# Tuning a nanobody against an ArnR1-like winged helix-turn-helix protein

The nanobody covered a surface of helices and strands on its target, an ArnR1-like winged helix-turn-helix domain-containing protein from Cytophagales. The helices presented basic side chains among nonpolar ones, while the strands and a loop offered nonpolar, aromatic and acidic groups.

Target sequence: MVLTFGQYSTLAAMRRCVTREQLAAQTSFDQLMVKYYIMVLLSNGLVAASYDEEDNDLCYKLTDAGVDCIQDYERSNPELTIRRMVY

Starting nanobody: EVQLLESGGGLVQPGGSLRLSCAASGRTGGIRDMAWFRQAPGKERELVSEITGGGTTDYADSVKGRFTISRDNSKNTLYLQMNSLKPEDTAVYYCNAESIIRRRLHIYWGQGTLVTVSS

This is the structural model for those sequences.
């Protein structure tokens, strides 16, 4: 799958299980946009959802396909690696 | 399994109104969140409005104040009241439902209903 930058940004934030609210905070996308990206990533098998009954909320984490997709995107966009090094 | 069936699309002039319906059938007891998406020709599908299992609603900025999402849980039916329609609202509108059964998320889509806003 070829990712847009918004899809990549959302996917890259899911290395550990994160909620929709946490994703909005990390990506600066609004809640509805985050919902949209989660739905796209779930539909493409790049993330998986878990339901935590204690917190009564879904969290989302990369699948193996999601990890591969991030790596392919970053290979095609070496600027992202250089940007991280400038911190 | 859940089946979603949309209705209510059609041709309407700018400034007009339409009400979309989405009837859910099948194993509907796990349905939590429902939403309307739309896809205009040549564009990506976008989220228009959402209603959560708790009844909280949210809207894309482009439709706020013009569209109203609602649901009737006794009939397992989702609605979208669309007022003050504009040509840019022309799209196929899709019903979406999220169901949680045995701690697993299941996502369902309807077939879509076409809304055309044109003079």
């Amino acid at each position: 799958m070829v990712l847009t930058f918004g899809q990549y940004s959302t996917l890259a934030a899911m290395r550990r299980c994160v909620t929709r609210e946490q994703l909005a905070a990390q990506t600066s996308f609004d809640q509805l946009m985050v919902k949209y990206y989660i739905m796209v990533l779930l539909s493409n098998g790049l993330v998986a959802a878990s339901y935590d009954e204690e917190d009564n909320d879904l969290c989302y984490k990369l699948t193996d396909a999601g990890v591969d997709c991030i790596q392919d995107y970053e290979r095609s966009n070496p600027e992202l690696t250089i940007r991280r090094m400038v911190y | 399994e859940v089946q979603l069936l949309e209705s209510g699309g059609g041709l309407v002039q700018p400034g007009g109104s339409l009400r979309l319906s989405c009837a859910a059938s099948g194993r509907t007891g796990g349905i939590r969140d429902m939403a309307w998406f739309r896809q205009a020709p040549g564009k990506e599908r976008e989220l228009v409005s959402e209603i959560t299992g708790g009844g909280t609603t949210d809207y894309a900025d482009s439709v706020k104040g013009r569209f109203t999402i609602s649901r009737d849980n006794s009939k397992n039916t989702l609605y979208l009241q669309m007022n003050s329609l504009k040509p840019e609202d022309t799209a196929v509108y899709y019903c979406n439902a999220e169901s949680i059964i045995r701690r697993r998320l299941h996502i369902y889509w309807g077939q879509g209903t076409l809304v055309t806003v044109s003079s």

Numbering ran sequentially along each chain rather than by an antibody scheme. Every structure and every verdict on binding was computed, not measured.

In the starting model, the binder's Asp33, Glu50 and Glu98 formed salt bridges with target Lys35, and Glu50 also reached target Arg20. The binder's Leu47 and Asp58 rested against target Leu32, while CDR3 spread over target Met39, Leu42, Ala49, Tyr51, Glu53 and Leu58. Each variant was made from, and compared with, the best design so far, called the parent.

## Around target Lys35

N96D with E98A, both in CDR3, yielded a binder predicted to grip the target far less firmly than the parent. Asn96 had only grazed target Met39, whereas Glu98 had paired with target Lys35. The variant could not be placed reliably on the target. Losing the salt bridge was the likelier cause, though the mutations were not separated.

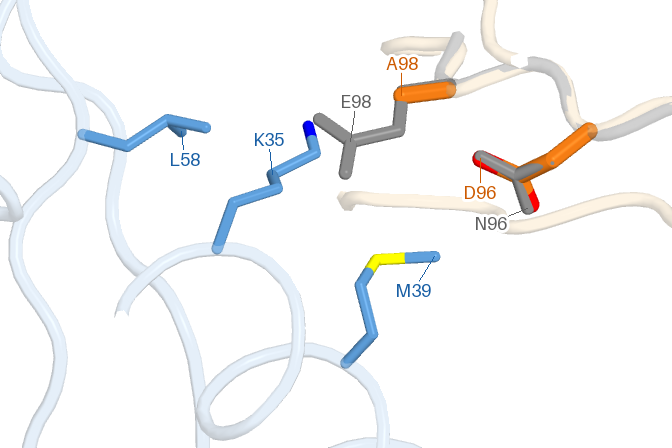
E98A and N96D are overlaid on the parent's pose, with old side chains gray, new ones orange, and target Lys35, Met39 and Leu58 blue. Each close-up shows one of several predicted models, with close polar atoms joined by dashes; the description keeps to bonds found in a majority of the models.

Under D33L, in CDR1, predicted binding was far worse. Asp33 had formed a salt bridge with target Lys35, and with leucine no dependable pose emerged. Leucine is similar in shape but uncharged, so it probably suited this basic patch poorly.

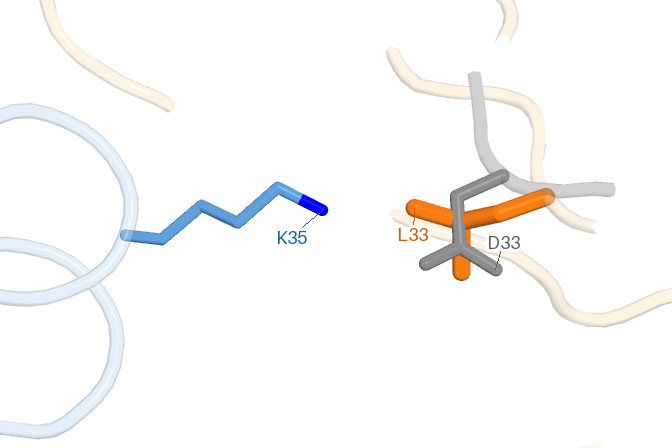
D33L is shown beside target Lys35.

## CDR2 and CDR3 across the helices and strands

For D58Y in CDR2 together with N96H, the computed call was better, and this variant became the parent. Asp58 had lain against target Leu32, and Tyr58 covered target Gln31 too, plausibly because a ring offers a broader packing surface. His96 only brushed target Lys35 and Met39. Elsewhere, binder Asp33 gained a salt bridge to target Arg20, and target Tyr36 traded a hydrogen bond with binder Glu44 for packing with binder Leu47.

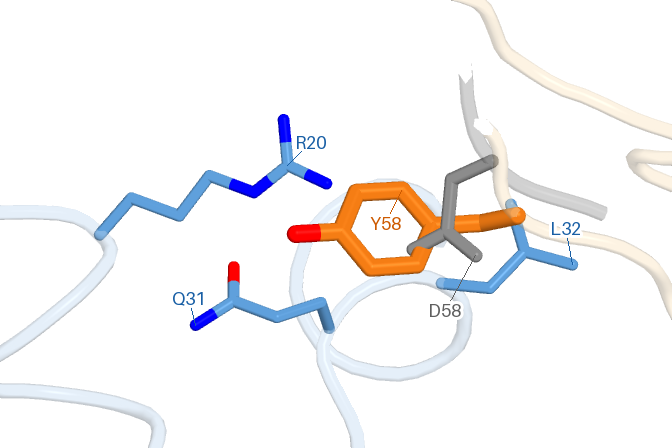
D58Y is shown with target Arg20, Gln31 and Leu32.

G54D in CDR2 with R103H in CDR3 gave a binder expected to hold the target more firmly, and both mutations were carried forward. Position 54 made no lasting target contact before or after. His103 kept the arginine's packing against target Tyr51 but gave up its contacts with target Glu53, including a salt bridge. These contacts did not explain the gain.

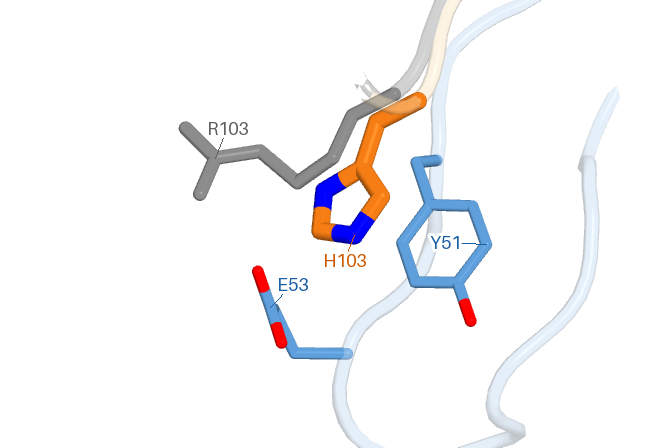
R103H is shown with target Tyr51 and Glu53.

Under Y59D, in CDR2, modelled binding was essentially unaffected, and the parent was kept. Tyrosine and aspartate both merely skimmed target Leu32, suggesting that the ring contributed little directly. Binder Asp33 picked up a salt bridge to target Lys35 without evident benefit.

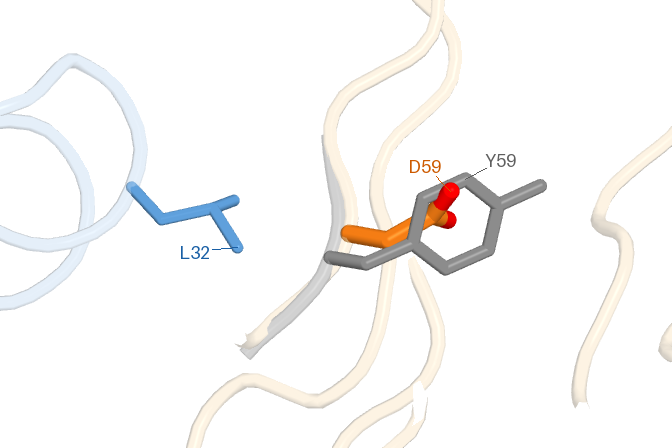
Y59D is shown near target Leu32.

For E98T, the predicted verdict was far worse. Glutamate had formed a salt bridge with target Lys35, which the shorter, neutral threonine scarcely reached. This mutation stood alone, so it supported the earlier suspicion that position 98 needed its charge and reach.

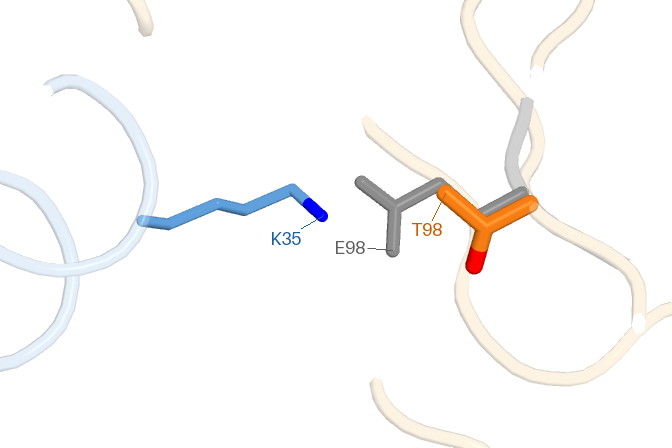
E98T is shown with target Lys35.

The reversion H103R produced a binder predicted to grip about as firmly as the parent, so His103 stayed. Arginine still lay against target Tyr51 and restored the salt bridge to target Glu53, while binder Ile107 replaced binder Phe37 against target Met39. An ion pair may barely repay the cost of shedding water. The result also made it hard to credit histidine alone for the earlier gain.

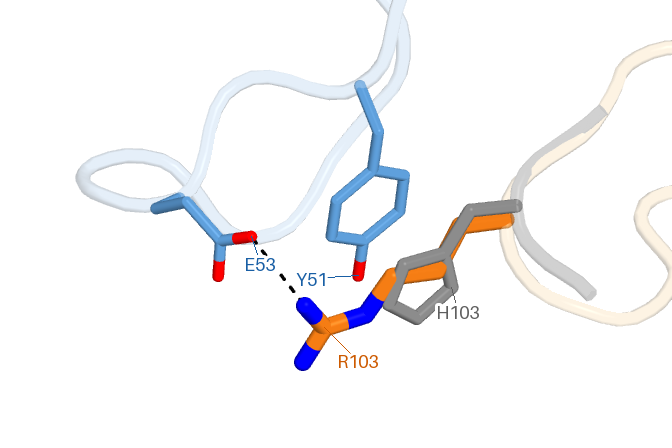
H103R is shown with target Tyr51 and Glu53.

## The basic patch and the neighbouring strands

Under D33E, computed binding was worse. The parent's Asp33 paired with target Arg20. Glutamate reached target Lys35 as well, and binder Glu44 regained its hydrogen bond to target Tyr36. The added contacts did not account for the decline, though the longer side chain may have fitted less comfortably.

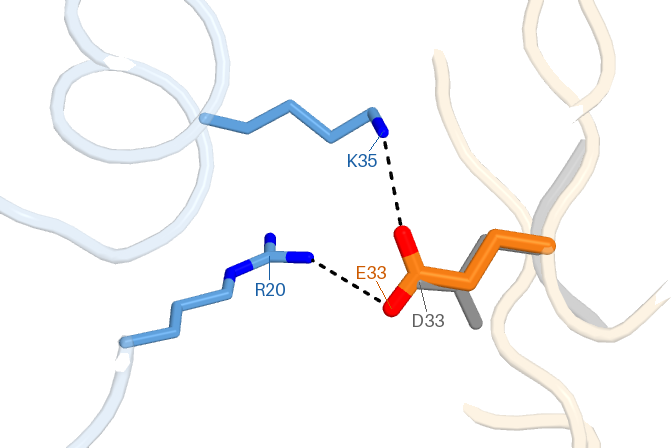
D33E is shown with target Arg20 and Lys35.

For R32K in CDR1 with E50Q in CDR2, the modelled call was far worse. Arg32 had formed a salt bridge with target Asp57, while Glu50 had paired with target Arg20 and Lys35 and lain against the lysine. No trustworthy pose remained. Lysine preserves a charge whereas glutamine removes one, which pointed toward E50Q without isolating it.

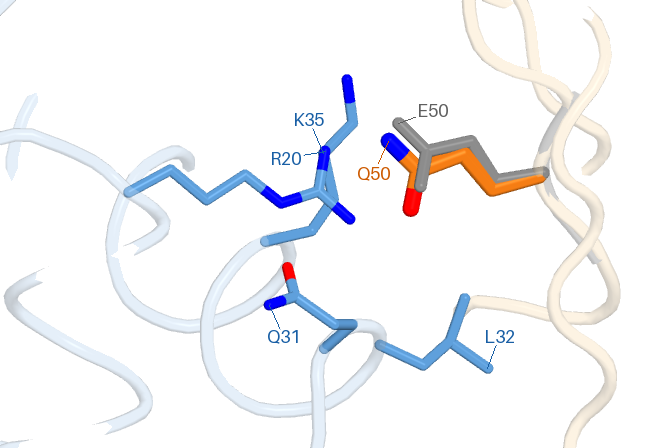
E50Q is overlaid on the parent's pose near target Arg20, Gln31, Leu32 and Lys35.

E98Y with L105Y, both in CDR3, yielded a binder expected to hold on far less firmly. Glu98 had paired with target Lys35, and Leu105 had nestled against Ala49 and Leu58 on the target's strands. The variant found no convincing placement. Losing the acid could have sufficed, so tolerance for a ring at 105 remained unknown.

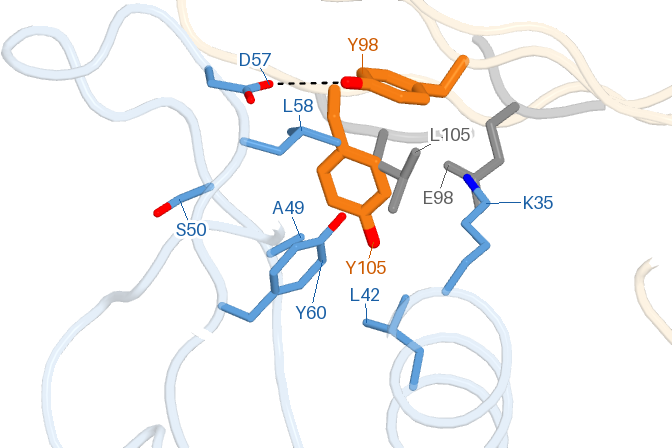
L105Y and E98Y are shown with target residues including Lys35, Leu42, Ala49 and Leu58.

Under E50G, predicted binding was far worse. Glycine removed the side chain that had linked target Arg20 and Lys35, and the model no longer settled on a reliable pose. This isolated position 50 as important, probably for its charge and packing, although extra backbone flexibility could have contributed.

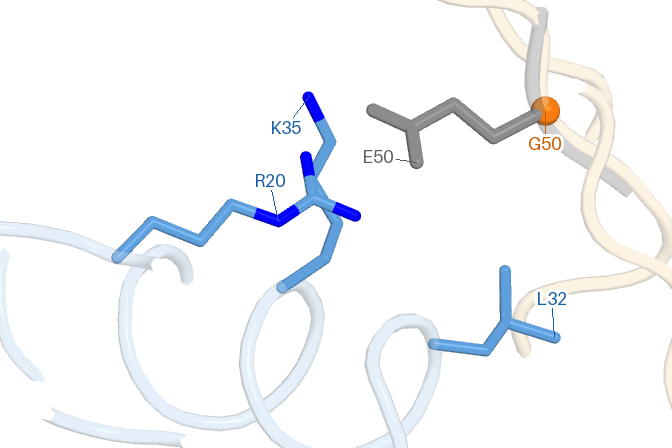
E50G is overlaid on the parent's pose beside target Arg20, Leu32 and Lys35.

## Near target Leu32 and Met39

For Y58I, the computed verdict was far worse. Isoleucine still touched target Gln31 and Leu32, as tyrosine had. Target Tyr36 lost its packing with binder Leu47 and regained the hydrogen bond with binder Glu44, while binder Ile100 and His103 gained contacts with target Tyr51 and Glu53, respectively. These shifts did not readily explain so large a loss. A flat ring may have fitted the helix better than a branched side chain.

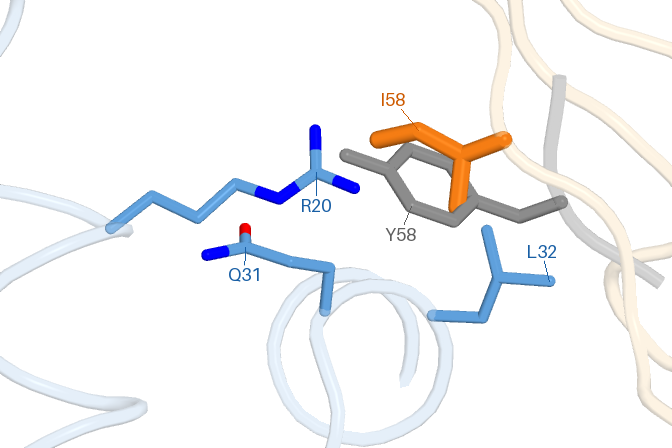
Y58I is shown with target Arg20, Gln31 and Leu32.

D54S with H96N gave a binder modelled to grip about as firmly as the parent, which was retained. Ser54, like the aspartate, made no steady contact, and Asn96 grazed target Met39 where histidine had also brushed target Lys35. Binder Asp33, His103 and Ile107 gained contacts with target Lys35, Glu53 and Met39, respectively. The result suggested that Asp54 was dispensable and that Tyr58 had contributed more than His96 when they arrived together.

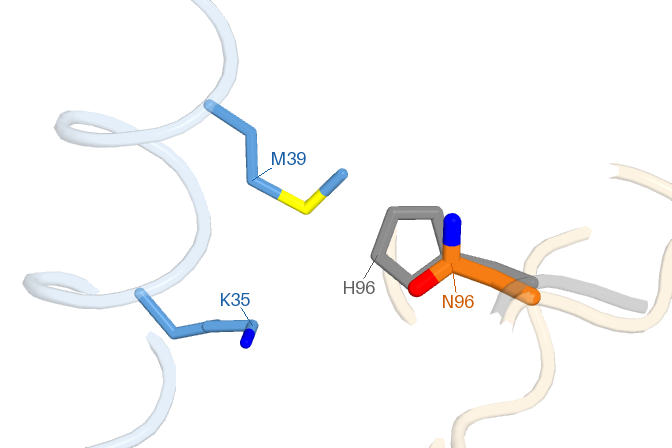
H96N is shown with target Lys35 and Met39.

Under T52S with Y59S, both in CDR2, predicted binding was worse. Position 52 lost a faint touch on target Arg20, and position 59 still skimmed target Leu32. Such marginal contacts explained little. Since aspartate had been tolerated at 59, Thr52 may have helped shape the loop, but it was not tested alone.

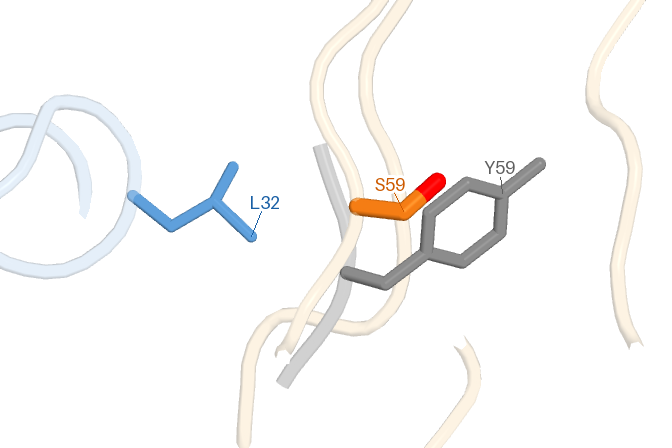
Y59S is shown near target Leu32.

## From target Arg20 to Tyr51

For D33F with E50P, the computed call was far worse. Asp33 had paired with target Arg20, and Glu50 with both that arginine and target Lys35. No credible pose was found without them. Nonpolar replacements presumably left these charges uncompensated, and proline may also have distorted the backbone.

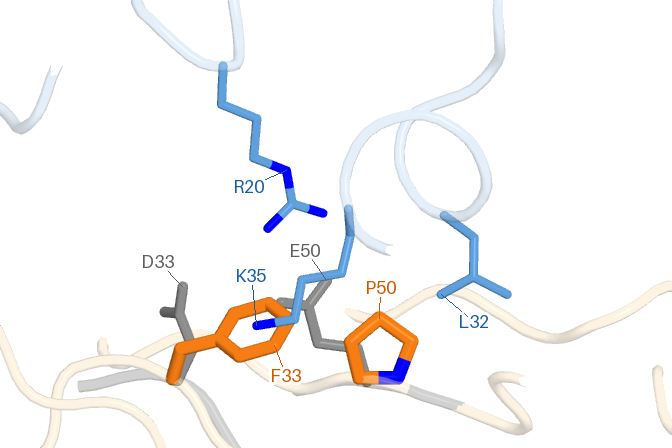
E50P and D33F are overlaid on the parent's pose with target Arg20, Leu32 and Lys35.

E50Y with H103W produced a binder predicted to grip far less firmly. The mutations replaced the acid facing target Arg20 and Lys35 and enlarged the ring facing target Tyr51, leaving the placement uncertain. Given E50G, the missing carboxylate was a plausible cause, and Trp103 could not be judged separately.

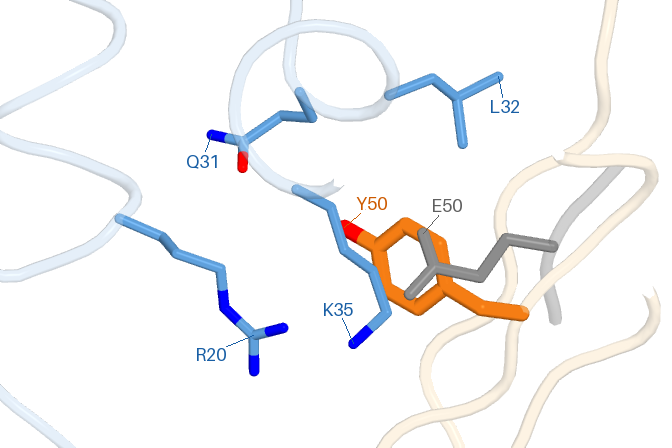
E50Y is shown with target Arg20, Gln31, Leu32 and Lys35.

Under H103T, modelled binding was worse. Threonine kept the contact with target Tyr51 and also touched target Glu53. Binder Arg32 lost its salt bridge to target Asp57, although binder Asp33 and Glu44 gained polar contacts with target Lys35 and Tyr36, respectively. Histidine and arginine both have flat groups that can lie against a tyrosine, which may be why either served better than threonine.

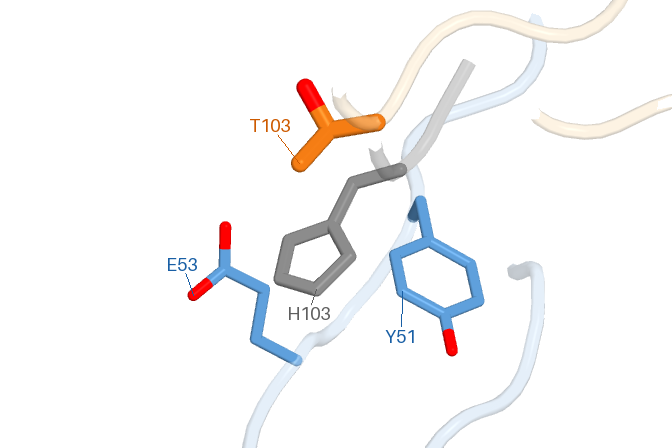
H103T is shown with target Tyr51 and Glu53.

## The base of CDR3

For H96W, the predicted verdict was better, and the mutation was kept. Where histidine had hardly reached target Lys35 and Met39, tryptophan packed against both. Its larger ring probably filled space that histidine and asparagine left open beside the methionine and the lysine's hydrocarbon stem. Binder Ile107 took over from binder Phe37 and Trp109 against target Met39. Target Lys35 gained a salt bridge with binder Asp33 but also came near the like charge of binder Arg32.

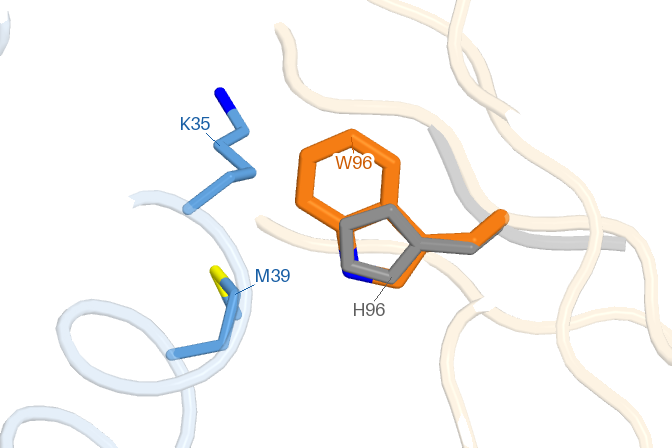
H96W is shown with target Lys35 and Met39.

## The whole interface

The best design carried G54D, D58Y, N96W and R103H relative to the start. It was predicted to bind far better than the starting nanobody, with moderate confidence in the modelled interface.

Final nanobody: EVQLLESGGGLVQPGGSLRLSCAASGRTGGIRDMAWFRQAPGKERELVSEITGDGTTYYADSVKGRFTISRDNSKNTLYLQMNSLKPEDTAVYYCWAESIIRHRLHIYWGQGTLVTVSS

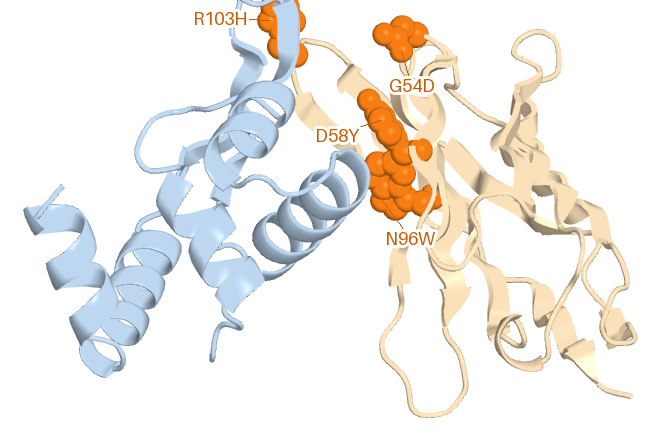
The final complex is shown with the target pale blue, the binder pale orange and the side chains that differ from the start as orange spheres.

The predictions favored a binder that met target Arg20 and Lys35 with acids, namely aspartate at 33 and glutamate at 50 and 98. Around these they favored aromatic packing, with Tyr58 against target Gln31 and Leu32, and Trp96 against target Lys35 and Met39. Either histidine or arginine suited position 103, facing target Tyr51. The binder's Leu47, Ile100, Leu105 and Ile107 supplied further nonpolar contact, though none was varied alone.

The changes to avoid, by these predictions, were removing any of those acids, lengthening Asp33, and putting isoleucine at 58 or threonine at 103. Extra salt bridges did not reliably improve predicted binding. The favored course was to keep the acidic cluster intact and fit broad rings against the helical surface beside it.